User: Here are a nanobody and its target, a DUF4406 domain-containing protein from Treponema pectinovorum. How do they sit together?

Target: MKIYIAGKISGNPCYKDDFNLAEKELTALGHSVMNPAWLKDGREFSWKDYMTASRGMQEVCDAVFFIEGWQTSKGAQKEFVFAVESEQKIFFNIHEVPQCTPNEKTAG

Starting nanobody: EVQLVESGGGLVQAGGSLRLSCAASGFTLSKRGMYWYRQAPGKEREWVAAILRDGTTFYADSVKGRFTISRDNSKNTVYLQMNSLKPEDTAVYYCNVVRLLRGGDLRFYWGQGTQVTVSS

Modelled complex:
Amino acid sequence: MKIYIAGKISGNPCYKDDFNLAEKELTALGHSVMNPAWLKDGREFSWKDYMTASRGMQEVCDAVFFIEGWQTSKGAQKEFVFAVESEQKIFFNIHEVPQCTPNEKTAG
Amino acid sequence: EVQLVESGGGLVQAGGSLRLSCAASGFTLSKRGMYWYRQAPGKEREWVAAILRDGTTFYADSVKGRFTISRDNSKNTVYLQMNSLKPEDTAVYYCNVVRLLRGGDLRFYWGQGTQVTVSS
Repeated sequence: MKIYIAGKISGNPCYKDDFNLAEKELTALGHSVMNPAWLKDGREFSWKDYMTASRGMQEVCDAVFFIEGWQTSKGAQKEFVFAVESEQKIFFNIHEVPQCTPNEKTAG
Repeated sequence: EVQLVESGGGLVQAGGSLRLSCAASGFTLSKRGMYWYRQAPGKEREWVAAILRDGTTFYADSVKGRFTISRDNSKNTVYLQMNSLKPEDTAVYYCNVVRLLRGGDLRFYWGQGTQVTVSS
């Protein structure tokens, strides 16, 4: 599957570690990942600018993986609503995520 | 026209209970997620609970175990049962539905809100 990673960024100084760990685990299960932690900080960019950019990353995915603690993040709350309304699959624990083997993956 | 009307708010003592109702018109709730938010004075509006199309429910950590969201599709109505209320639950409570627009934008629809006041 194509999986977007969601979680608390603002007020979490270790967020890159959390997001990059989730990416590593999902990739190990054979999934393709969209990780908003790839986006570099820029002083001219607002929170809204990052939400707009990450919306495109989420929109192209089949599923969203929510890192623990996401419920206190306004950004992650909006991503939750989008996932619900667009009928994306929602995962909260790595144990919920199925194995994606090369034999089951659809090639282009 | 989408319309949302909240009711059931009021003044209650700490430890008490209230049941909020939200009647919707202008679209079919059985095809959508339904959400409750709240806004305390001087604070930003915060998410409280969600009920998905399939009946799955989610809660903010601050209300989990105390609040229950439910709906009656025949009445196009969503409910929030609030138990073990605390003074920190004092807020205007809003129900919310969302329409997914072309291009992936979300349009949020809000009611007027209902005041909940919890005294110690």

Advisor: All structures and outcomes here are unverified computational predictions. Numbering runs sequentially along each chain, without an antibody scheme.

The binder's Y35, A50, L52, F58, V98, L100, L106 and F108 cover a hydrophobic helical patch on the target: F80, V81, F82 and V84. Binder Y35 hydrogen-bonds to target E85, and framework W47 rests against target W70. This design is the first template, the running best on which each step builds.

User: What's the verdict on G33S, F58L and R107E?

Advisor: Favourable: predicted binding improves, giving a new template. In CDR2, L58 keeps target F80 but loses F92. S33 in CDR1 only grazes the target, and position 107 in CDR3 has no steady contact either way. The contacts don't explain the gain.

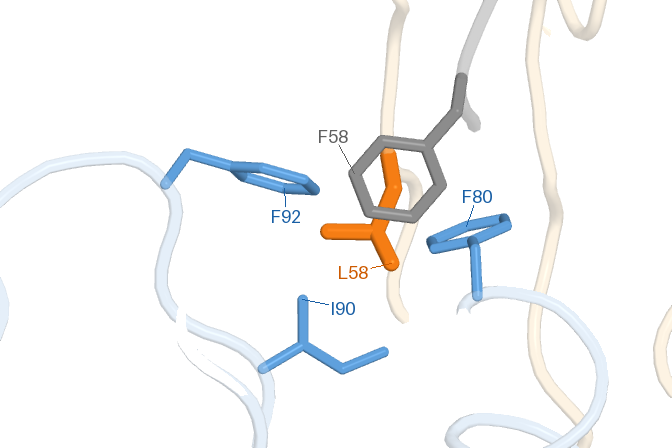
F58L beside target F80, I90 and F92, with the old side chain gray, the new orange and target residues blue. Each close-up shows one of several predicted models, with close polar atoms joined by dashes; the description keeps to bonds found in a majority of the models.

User: Do S33F, L52F and L106F improve or worsen binding?

Advisor: They worsen it greatly in the prediction, leaving no reliable pose. Binder S33 and L52 both lie near target V84, where two added rings may not fit.

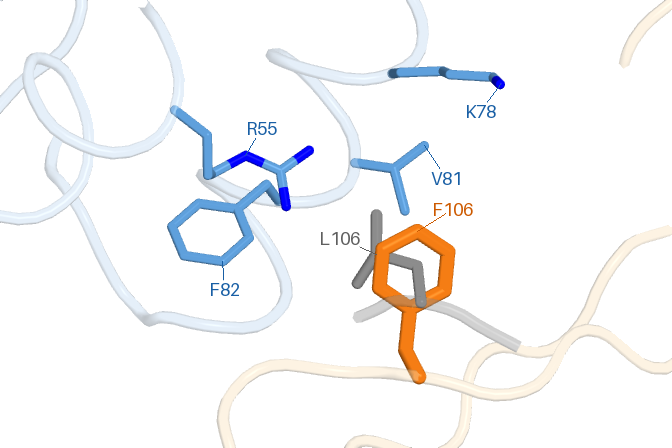
L106F, overlaid on the template's pose, near target R55, K78, V81 and F82.

User: Suppose L58F, L106I and E107R were introduced. What would happen?

Advisor: Binding would probably weaken. F58 regains target F92 and I106 keeps target V81 and F82, but binder L100 loses target E85. Restoring an aromatic contact is apparently not enough.

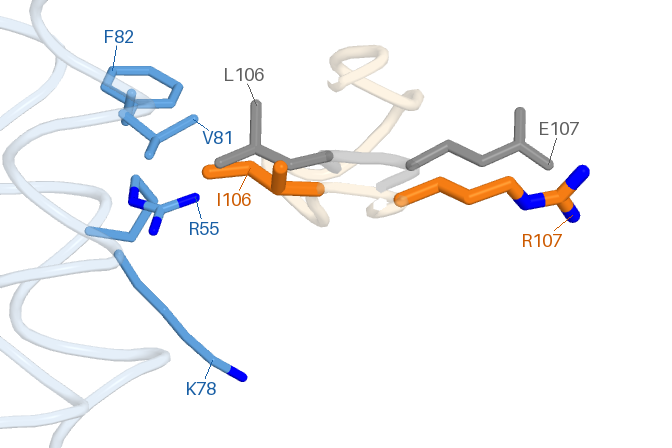
L106I and E107R with target R55, K78, V81 and F82.

User: How do S33F, L58F and L106I affect recognition?

Advisor: Predicted recognition suffers badly, with no settled pose. The previous variant still docked with F58 and I106, so suspicion falls on F33 crowding target V84 and E85.

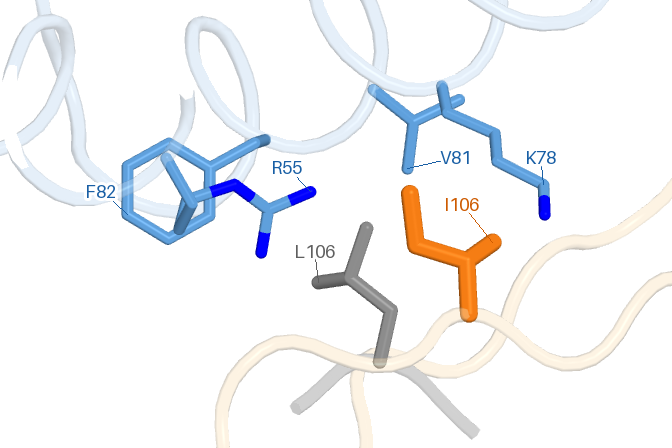
L106I near target R55, K78, V81 and F82.

User: Describe how the S33H, Y35K, L52F variant binds compared with the template.

Advisor: Far more weakly, by prediction, and without a dependable pose. Binder Y35 covers target F80, V81 and V84 while bonding to E85. Lysine could pair with that glutamate but lacks the ring's flat surface, and the other two substitutions add bulk nearby.

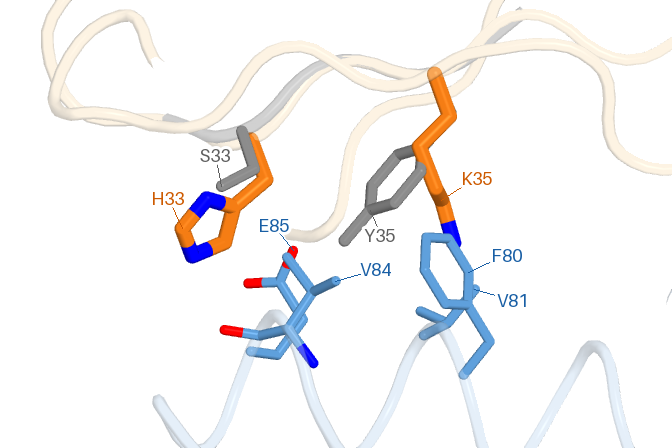
S33H and Y35K, overlaid on the template's pose, with target F80, V81, V84 and E85.

User: What's the verdict on L52N, V98L and L106F?

Advisor: Predicted binding improves, and this becomes the template. The pose shifts: F106 lies against target K78 and V81, L98 keeps only E85, and N52 merely brushes V84 and E87. Binder L58 moves from target F80 to I90, while binder W47 and K64 gain polar links to target Q71 and E96. No single substitution can be credited.

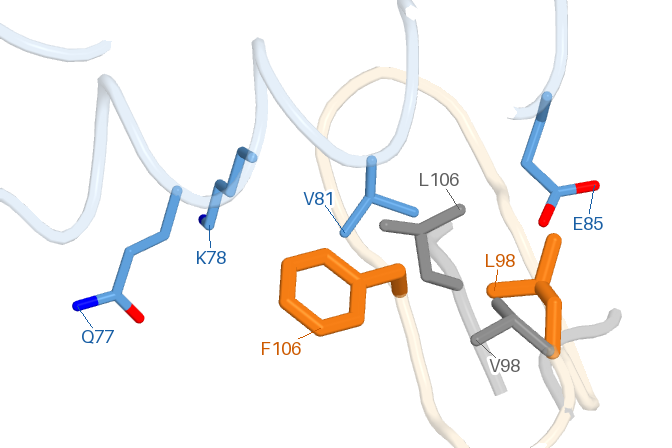
L106F and V98L, with the old binder overlaid on the new pose, near target Q77, K78, V81 and E85.

User: Are M34N, L98V and F106I better or worse for binding?

Advisor: Worse, in the model. V98 regains target V81, but I106 loses target K78, and binder D105's salt bridge to that lysine goes too. The ring may have supported this arrangement. Position 34 makes no steady contact, though asparagine there might disturb the nanobody's core.

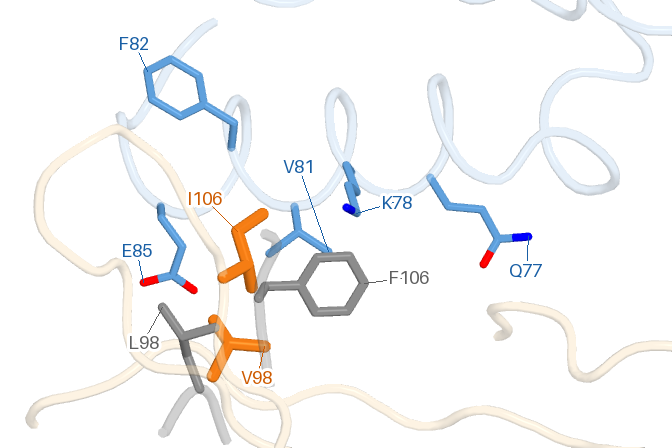
F106I and L98V beside target Q77, K78, V81, F82 and E85.

User: What would happen with N52Y, L58Y and D105Q?

Advisor: Binding would probably weaken sharply, as no convincing pose emerges. Q105 gives up the charge that pairs with target K78, and two tyrosines may crowd CDR2 near target V84 and I90.

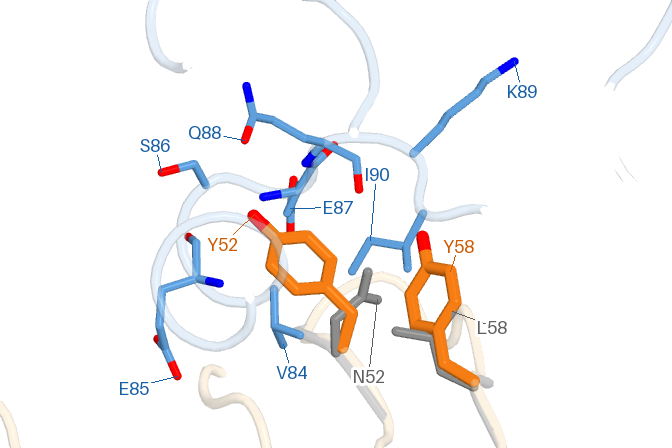
N52Y and L58Y, overlaid on the template's pose, along target residues V84 to I90.

User: Help me understand the effect of S33K, L98I and L101N.

Advisor: Predicted recognition falls steeply, and the pose is uncertain. N101 replaces a leucine touching target F82, I98 changes the branching beside target E85, and K33 lengthens a small residue. Any could contribute.

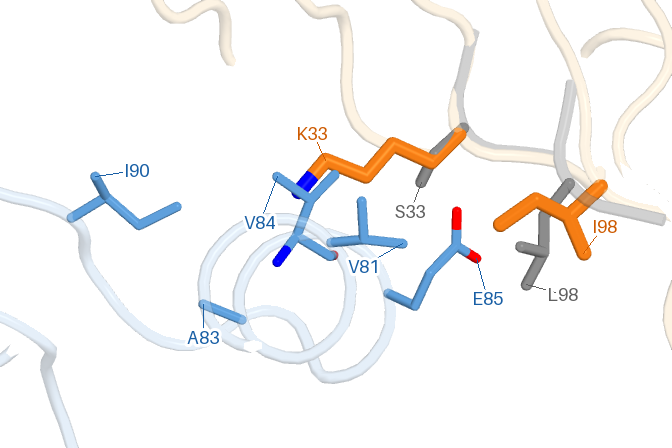
L98I and S33K, overlaid on the template's pose, near target V81, V84, E85 and I90.

User: How does N52L, L98V, F108Y compare with the template?

Advisor: It is predicted to bind more tightly and becomes the template. L52 again covers target V84, V98 regains V81, and Y108 keeps V81. Binder Y35 also recovers target V81, while framework Y37 and R45 engage target Q77. Fuller hydrophobic coverage plausibly outweighs losing the contacts with target I90 and E96.

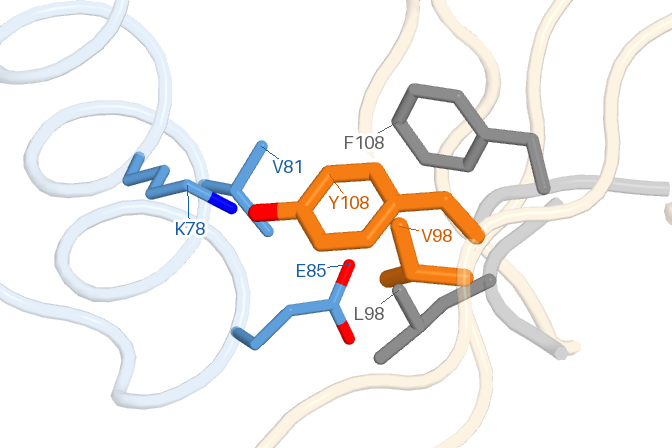
L98V and F108Y with target K78, V81 and E85.

User: What's the verdict on Y35I, A50R and L58D?

Advisor: Very unfavourable for predicted binding, with no trustworthy pose. All three binder positions touch target F80. The substitutions remove a ring and put two charges against that nonpolar surface, where shedding water is likely costly.

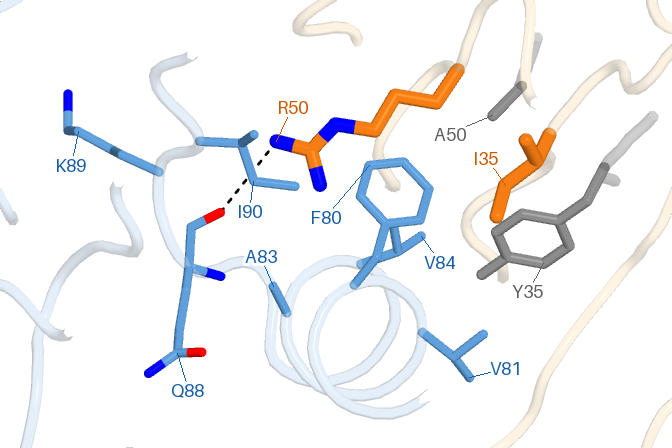
Y35I and A50R near target F80, V81, V84 and I90.

User: Do Y35A, R53H and Y108Q help or hurt?

Advisor: They hurt predicted binding severely, and no clear pose remains. Two rings on target V81 disappear, along with the arginine that forms salt bridges with target E85 and E87. Mostly neutral histidine is probably a poor replacement.

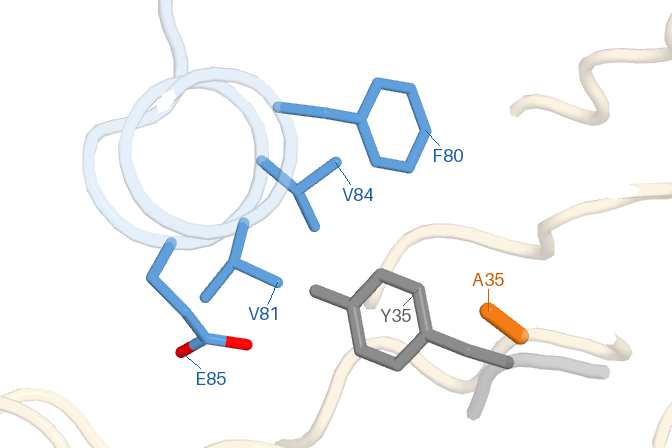
Y35A beside target F80, V81, V84 and E85.

User: Suppose Y59L, F106M and Y108E went in?

Advisor: Probably little change in binding, so the template stays. M106 keeps target V81 and F82, E108 trades V81 for a salt bridge with target K78, and L59 loses only a faint touch on target F92. Gains and losses may cancel.

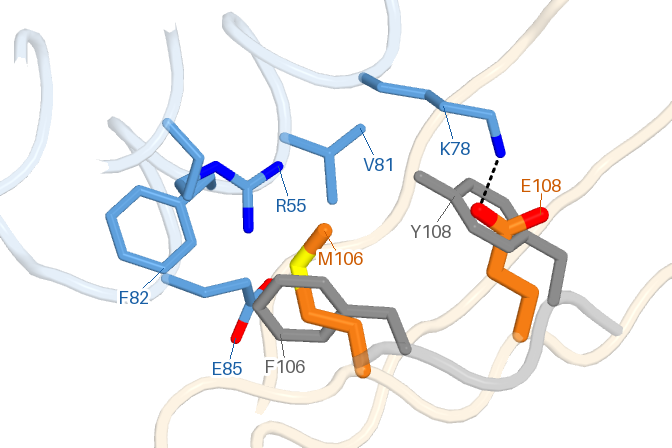
F106M and Y108E with target R55, K78, V81, F82 and E85.

User: What do Y35I, V98N and F106Q do to recognition?

Advisor: It suffers greatly in the model, and the binder docks differently. I35 scarcely reaches target F80 and V84, while N98 and Q106 leave target V81 for I90. Losing three side chains suited to the hydrophobic patch probably frees the binder to move.

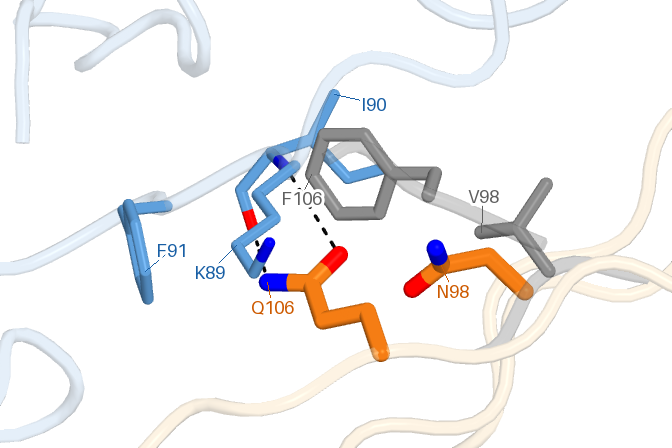
F106Q and V98N, with the old binder overlaid on the new pose, near target K89, I90 and F91.

User: Describe binding with Y35R, R53L and Y108F.

Advisor: It is predicted to be much weaker, with no assured pose. R35 brings charge to target F80 and V81, and L53 cannot pair with target E85 or E87. F108 merely drops a hydroxyl, so the first two seem likelier causes.

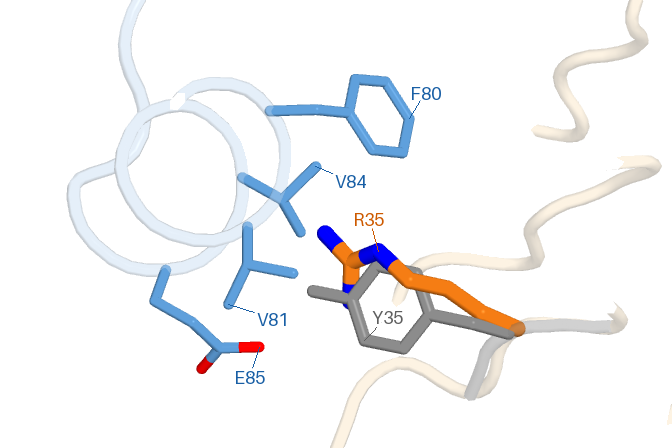
Y35R, overlaid on the template's pose, with target F80, V81, V84 and E85.

User: What's the verdict on L58F, E107R and Y108F?

Advisor: Predicted binding is far weaker. F58 touches target F80 and F92 just as leucine does, and R107 has no steady partner. However, F108 leaves target V81, binder Y35 loses target V84, and framework contacts with target Q71 and Q77 drop away. These reversions may subtly change how the binder sits.

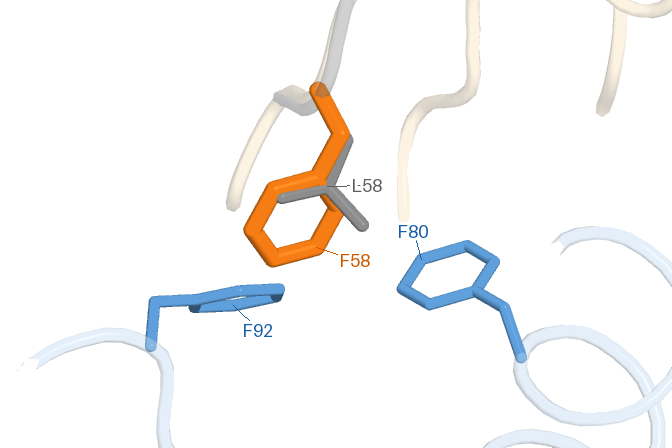
L58F, with the old binder overlaid on the new pose, beside target F80 and F92.

User: Do S33R, G104Y and F106D improve or worsen binding?

Advisor: They worsen it greatly in the prediction, despite new contacts. R33 pairs with target E85 and E87, and Y104 reaches target M51. D106 pairs with target R55 but abandons V81 and F82. Exposed salt bridges may not repay that lost packing.

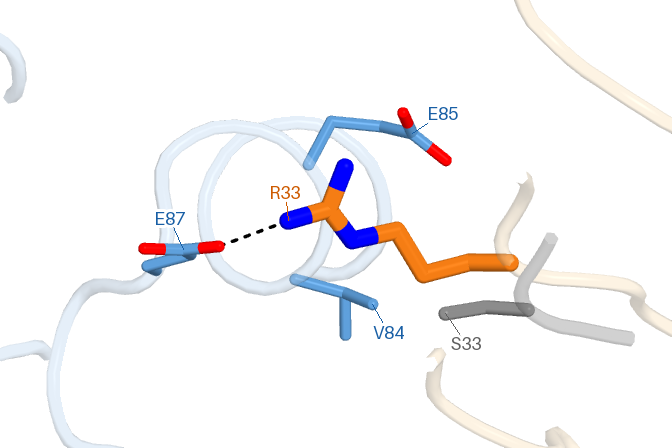
S33R near target V84, E85 and E87.

User: Which design is best overall?

Advisor: The template from the N52L, L98V, F108Y step. It differs from the start by G33S, F58L, L106F, R107E and F108Y, and is predicted to bind far better, with a confidently modelled interface.

Final nanobody: EVQLVESGGGLVQAGGSLRLSCAASGFTLSKRSMYWYRQAPGKEREWVAAILRDGTTLYADSVKGRFTISRDNSKNTVYLQMNSLKPEDTAVYYCNVVRLLRGGDFEYYWGQGTQVTVSS

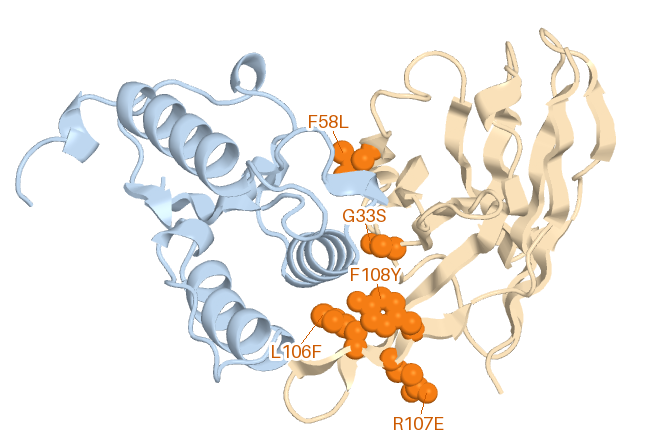
The final complex, with the target pale blue, the binder pale orange and side chains differing from the start as orange spheres.

User: What does this target want from a binder?

Advisor: The predictions favour hydrophobic coverage of target F80, V81, F82 and V84, with polar partners at the rim. On the binder, that means Y35 for both packing and a hydrogen bond to target E85, W47, A50 and L58 against target F80, L52 on V84, and V98, F106 and Y108 around V81. Binder R53 complements target E85 and E87. M106 with E108 appears tolerated, and E107 accompanies every gain, though its role is unclear.

The predictions argue against replacing Y35, putting large residues at 33, using aromatics at 52, or swapping central hydrophobic contacts for polar ones. Because substitutions come in groups, each single-position preference remains an inference.